A proline on a strand of the target, a DUF2911 domain-containing protein, lay beneath the starting binder's second helix, with an arginine two residues before it and a tyrosine two residues after.

Target sequence: MKNLNTTGIILILLMGLMVKQEIKAQSFNDPDNNPHDIVYYRPSEQTRPQIKVVYGRPAAHDNEVFGTQIPFGQIWKTGSNESTEIKFYCDVMFGNKFVKAGTYSLYTIPNKDYWIVILNGKTDTYGAHFYDPKYNVATIEVPAVKGQKMENFSIGFHSKSYGTQMVLAWAETRVRIPLYTEERLISKI

Starting minibinder: MSDDEEYARLLEELGEERNKLFKKFMENIKNNKSISEEDYDEFFDRYGRIMVEEYRVARKLLR

Co-folded model of the target and the binder:
Amino acid sequence: MKNLNTTGIILILLMGLMVKQEIKAQSFNDPDNNPHDIVYYRPSEQTRPQIKVVYGRPAAHDNEVFGTQIPFGQIWKTGSNESTEIKFYCDVMFGNKFVKAGTYSLYTIPNKDYWIVILNGKTDTYGAHFYDPKYNVATIEVPAVKGQKMENFSIGFHSKSYGTQMVLAWAETRVRIPLYTEERLISKI
Amino acid sequence: MSDDEEYARLLEELGEERNKLFKKFMENIKNNKSISEEDYDEFFDRYGRIMVEEYRVARKLLR
Repeated sequence: MKNLNTTGIILILLMGLMVKQEIKAQSFNDPDNNPHDIVYYRPSEQTRPQIKVVYGRPAAHDNEVFGTQIPFGQIWKTGSNESTEIKFYCDVMFGNKFVKAGTYSLYTIPNKDYWIVILNGKTDTYGAHFYDPKYNVATIEVPAVKGQKMENFSIGFHSKSYGTQMVLAWAETRVRIPLYTEERLISKI
Repeated sequence: MSDDEEYARLLEELGEERNKLFKKFMENIKNNKSISEEDYDEFFDRYGRIMVEEYRVARKLLR
């Protein structure tokens, strides 16, 4: 054991404290509790995507969701955490609305028998608190139907003879948005 | 009449057809009529076909 005088002990302790302060490292957040996913629409497996959606996928935990946790008649960010983002790589028909290629936030207003679906030009927002209807580019109404229970909110695309449908599914609720993309009719040589 | 006037009239007729289809379907839902999955699929197929025809006619007006 080295015999240290009081000054030596104090210097060693002060050096220890300085080393602890200098070892403050970067920190990383824990993974999000809810998954975040990217879903693409491609007219065929060999083509580039025409639509991309980035969204959070909250869980129902076996609960009824719409009309309880997500009130009817109120704007919803259509996912969890950040607002759902949709990119159109080409001009589209979004239901009965023409929408130019670009990136939009997707908001919805759930109701019992129908949903209002909103594309908004202001992106990179957190939750519905920053929703500003001034930047709406399309607002459509679509029927809501019952379907098989879906634990996590899901967005997918189902091909149709006329184009495609974007399907939103959570718990026992299904919403379908008819879509048509310009390149679907021109692309085959 | 001109081709543009003919296309504009057709586009208006297609829009009216789509709106009538939608309104009738929503009335059935709101009146608690039994709506099957096949009824929903048929509605979306009809709506989607009109939507595409509206796009095609609208392209002719845009030149």

All structures and binding outcomes here came from computer predictions of the complex, not from measurement. The binder had 63 residues, so every higher number below belongs to the target.

That proline, P178, was covered by the binder's F44, Y47 and M51. Earlier in helix 2, E37 and D41 formed salt bridges with the target's R176, while farther along Y55 lay against M93, F98 and Y180. Helix 1 met another target proline, P143. Each variant was built on the current lead, initially this design, and compared with it.

The first variant, F22D with K30E and D41H, underperformed badly in silico, yielding no reliable pose. F22 had covered the target's E141, V142 and P143, whereas K30 only grazed D113. Placing a charge on that largely nonpolar patch and removing an acidic partner of R176 may both have hurt.

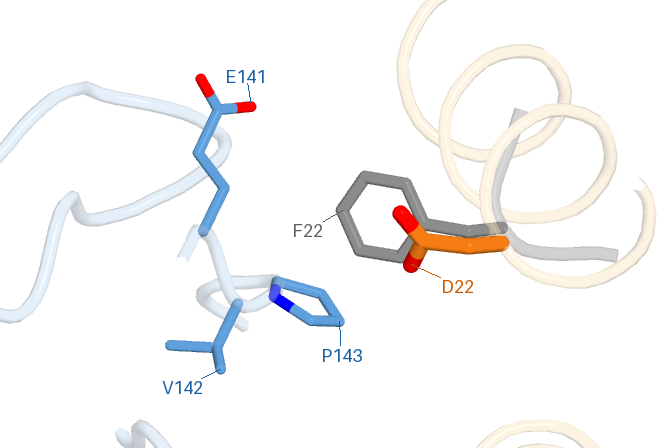
F22D beside target E141, V142 and P143, with the old side chain gray, the new one orange and target residues blue. In every panel, a dashed line is a polar contact in that particular model; only those that persist from model to model count as bonds in the text.

With F44Y and R59K, predicted binding was stronger. The tyrosine kept a ring against the target's R176 and P178 and added a hydrogen bond to the R176 backbone. K59 formed a salt bridge with E182, which the arginine had only brushed. Either gain might have outweighed a lost hydrogen bond from binder R49 to S161. This variant became the current lead.

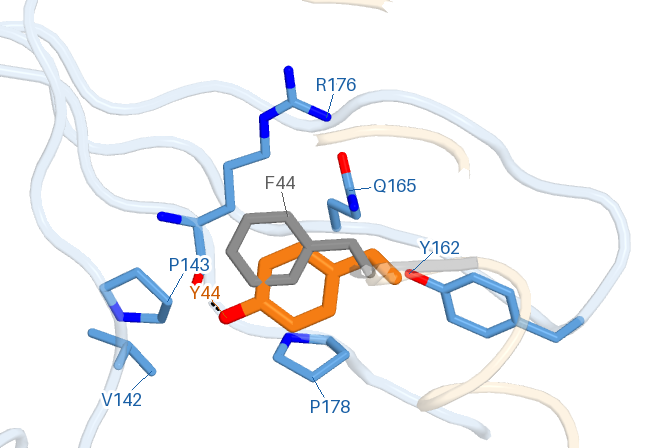
F44Y among target P143, Q165, R176 and P178.

E37R and E54M together weakened predicted binding. Reversing the charge at position 37 removed a salt bridge to the target's R176, a plausible cause, while position 54 made no lasting contact in either form. The binder also shifted, moving F22 from the P143 patch to G95 and N96.

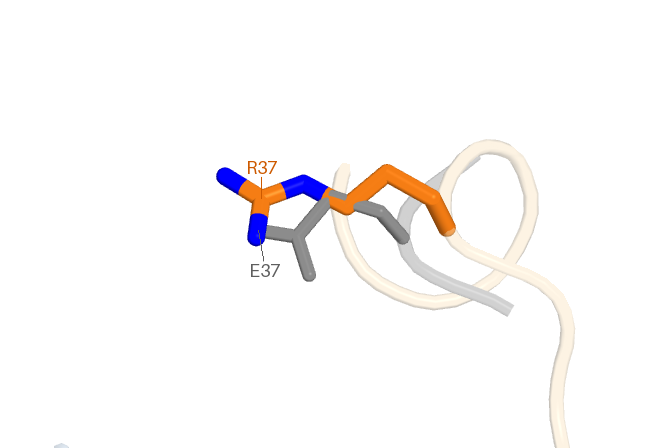
E37R, with the old binder overlaid on the new pose and no target residue near enough to draw.

Pairing F22T with M51Q left predicted binding about the same. Threonine gave up the ring's packing around P143. Glutamine retained much of methionine's packing, and its amide hydrogen-bonded to the target backbone at M93, G95 and P178. A loss and a gain may have cancelled, and neither mutation was kept.

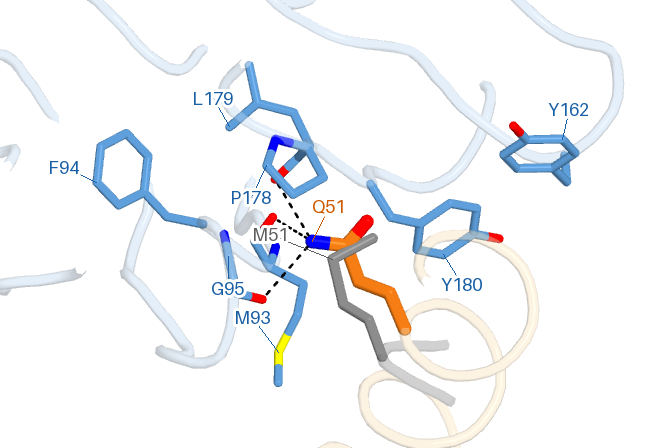
M51Q among target M93, G95, P178, L179 and Y180.

The variant carrying G48Q, M51Q and R56H outperformed the current lead in silico. Where glycine had scarcely reached the target, Q48 lay against Y162 and P178 and hydrogen-bonded to Q165 and the backbone of T164 and L179. Q51 repeated its backbone bonds, and H56 bonded to Y180, which arginine had only skimmed. An amide can both donate and accept hydrogen bonds, which probably suited this accessible backbone, although no mutation was tested alone. All three were carried forward.

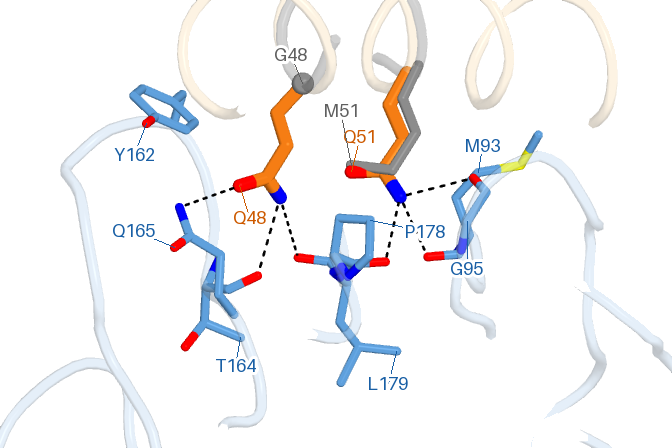
M51Q and G48Q with target M93, G95, Y162, T164, Q165, P178 and L179.

Y40N with K59R made no clear difference in silico, so the current lead stayed. Asparagine largely lost the tyrosine's hold on the target's V145 and R176, and position 59 exchanged a salt bridge to D91 for one to E182. A new bond from binder Y47 to the N96 backbone may have compensated.

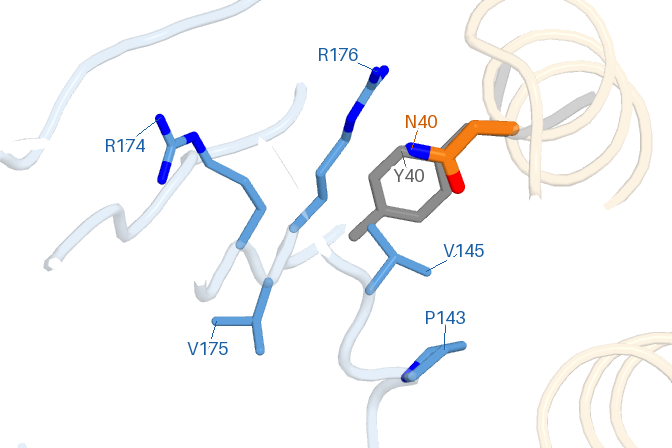
Y40N near target P143, V145 and R176.

After F22G, K30N and Y55M, predicted binding was far weaker, and the binder could not be placed with confidence. Two rings had gone at once: F22 from the target's P143 patch, and Y55 from the surface around M93, F98 and Y180. Glycine may also have destabilized helix 1.

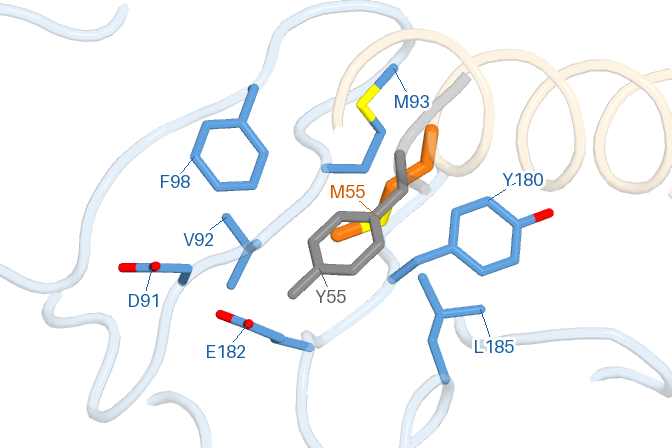
Y55M among target D91, M93, F98, Y180 and E182.

Y55F, L61I and R63A roughly matched the current lead in silico, without replacing it. Phenylalanine preserved the ring's packing and dropped the hydrogen bond to the target's E182, suggesting that the hydroxyl was dispensable. Positions 61 and 63 had no persistent contact before or after.

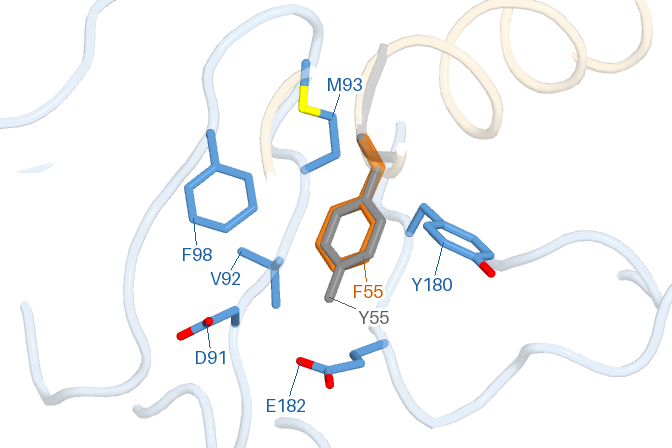
Y55F with target V92, M93, F98, Y180 and E182.

Combining L21V, V52A and Y55F brought no real change in predicted binding. Position 21 lay off the interface, F55 packed as before, and even alanine at 52 reached the target's Y180, so valine's extra bulk seemed unnecessary.

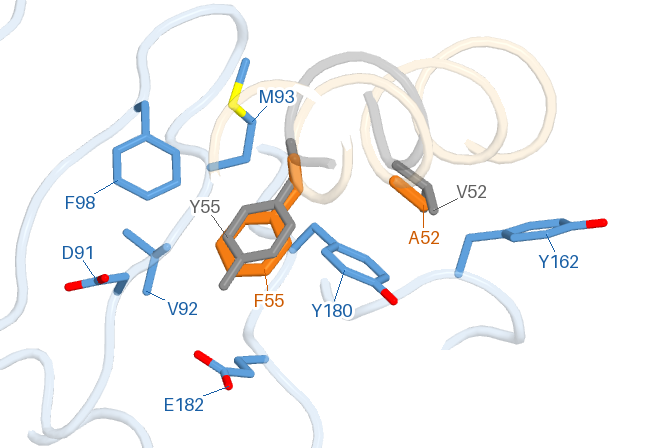
Y55F and V52A near target M93, F98, Y162 and Y180.

The variant with I29H, Y40T and Q48R underperformed severely in silico and had no trustworthy pose. I29 and Y40 had both rested on the target's V145, and Q48 had bonded to the backbone of T164 and L179. Arginine is longer and its side chain cannot accept hydrogen bonds, so it may have fitted glutamine's site poorly, though the other mutations could have contributed.

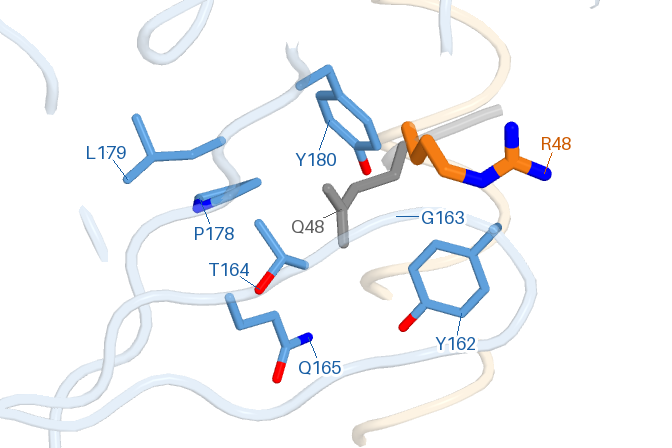
Q48R among target Y162, T164, Q165, P178 and L179.

With I29T, V52A and A58T, predicted binding held about level. T29 lost isoleucine's contacts with the target's D113, P143 and V145, while A52 and T58 stayed against Y180 and F98 respectively. New bonds from binder Q48 and R49 to Y162 perhaps offset the loss.

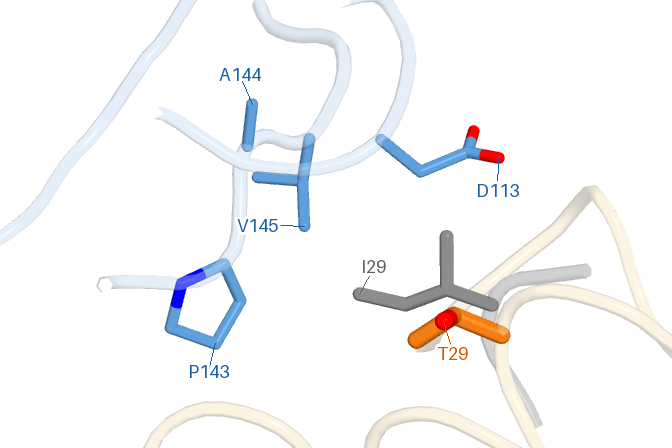
I29T beside target D113, P143, A144 and V145.

I29F, E37D and K59M made predicted binding much weaker. Phenylalanine still found packing, trading the target's P143 for A144. Aspartate, one carbon shorter than glutamate, no longer held R176, and methionine kept F98 but could not pair with D91. Losing salt bridges at both ends of helix 2 was a likely explanation.

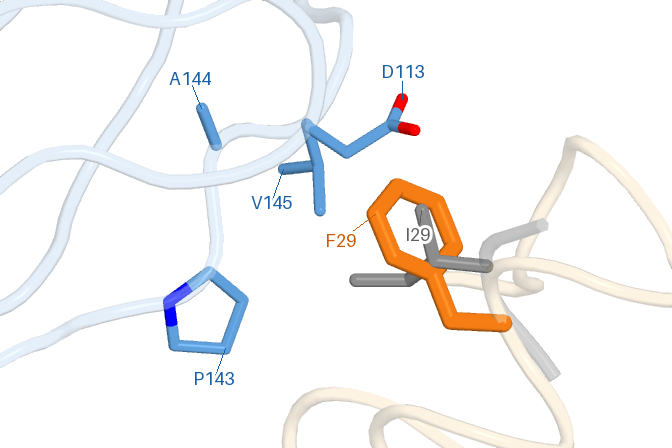
I29F beside target D113, P143, A144 and V145.

The combination of I29M, Y40T and L62I performed on a par with the current lead in silico. M29 still touched the target's D113 and V145, T40 kept R176 packing without the backbone bond, and I62 remained on F98. Y40T alone was therefore unlikely to explain the earlier loss of the pose.

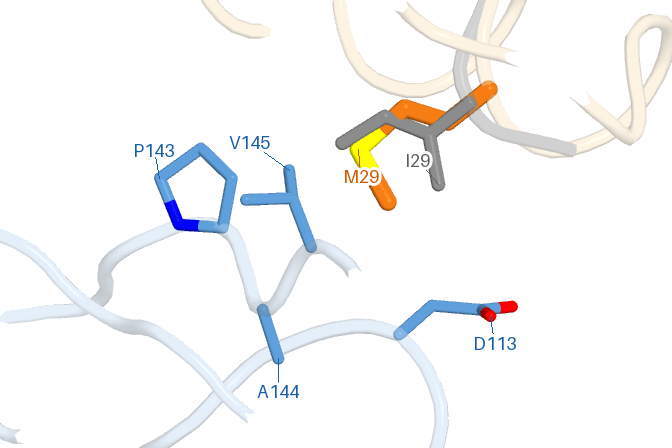
I29M beside target D113, P143, A144 and V145.

For Y44L, Y55R and L62F, predicted binding fell sharply. Leucine kept the packing at 44 but could not bond to the target's R176 backbone. R55 left the tyrosine's broad, largely hydrophobic site and touched L185 instead, and F62 lost F98. The end of helix 2 seemed to have lost much of its grip.

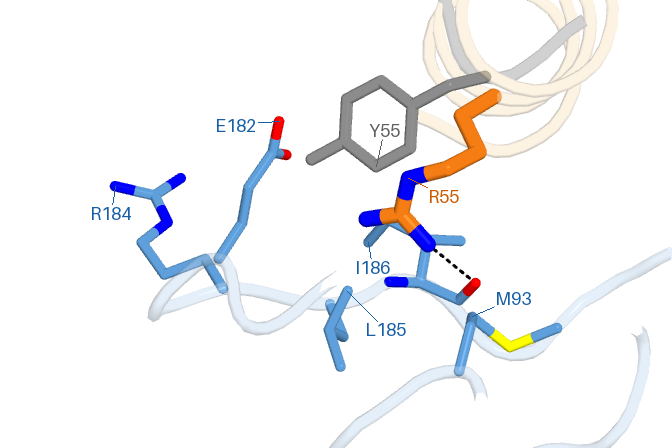
Y55R near target M93, E182 and L185, with the old binder overlaid on the new pose.

F43Y, Y44K and Q48R greatly underperformed in silico, with no dependable placement of the binder. The original residues had covered the target's P143 and P178 and supplied backbone hydrogen bonds. Two new positive charges plausibly disrupted those bonds and were repelled by nearby R176.

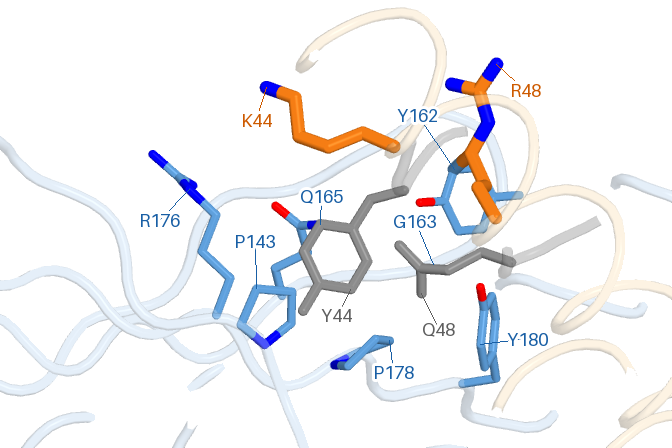
Q48R and Y44K with target Y162, Q165, R176 and P178.

When V52A and Y55F were tried as a pair, predicted binding was essentially unchanged. Both residues kept their packing partners, including the target's Y180, again suggesting that a small side chain at 52 and a plain ring at 55 sufficed.

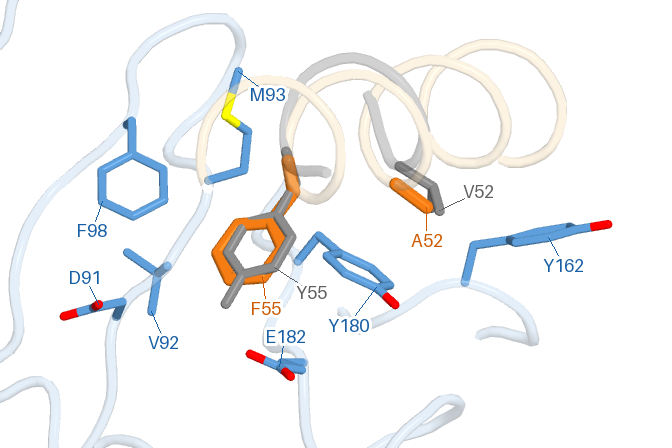
Y55F and V52A with target M93, F98, Y180 and E182.

The variant bearing R18K, V52I and E54D showed far weaker predicted binding. K18 only grazed the target's N96, D54 lost M93, and the larger I52 touched Y162 as well as Y180. Crowding at 52 was possible, but these modest changes did not readily explain so large a drop.

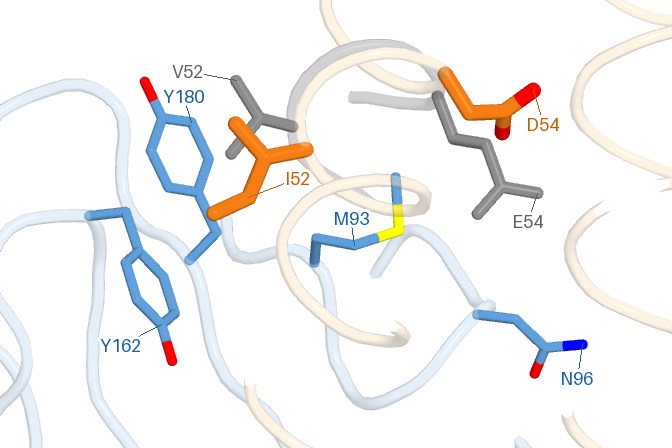
V52I and E54D near target M93, N96, Y162 and Y180.

The best design overall carried F44Y, G48Q, M51Q, R56H and R59K, all in helix 2. It far outperformed the start in silico, and its interface was predicted with confidence.

Final sequence: MSDDEEYARLLEELGEERNKLFKKFMENIKNNKSISEEDYDEFYDRYQRIQVEEYHVAKKLLR

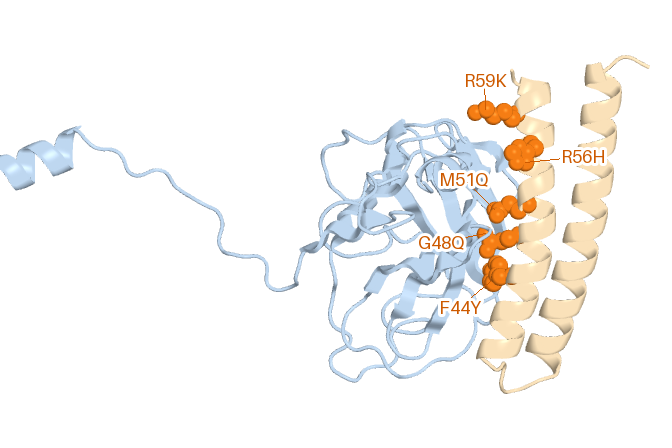
The final complex, with the target pale blue, the binder pale orange and side chains that differ from the start as orange spheres.

The predictions favored a binder whose helix both covered the target's P178 and hydrogen-bonded to the surrounding backbone, using tyrosine at 44 and glutamines at 48 and 51. Beyond this core, they favored an aromatic ring at 55, tyrosine or phenylalanine, against M93, F98 and Y180, accompanied by histidine at 56 and valine or alanine at 52. Complementary charges flanked these contacts: E37 and D41 for the target's R176, and lysine or arginine at 59 for D91 or E182. Helix 1 added nonpolar cover over P143, and binder positions 29 and 40 tolerated some substitution.

The changes to avoid, each seen only alongside other mutations, were positive charges at 44 or 48, loss of the ring at 55, a shortened or reversed acid at 37, aspartate or glycine at 22, and possibly added bulk at 52.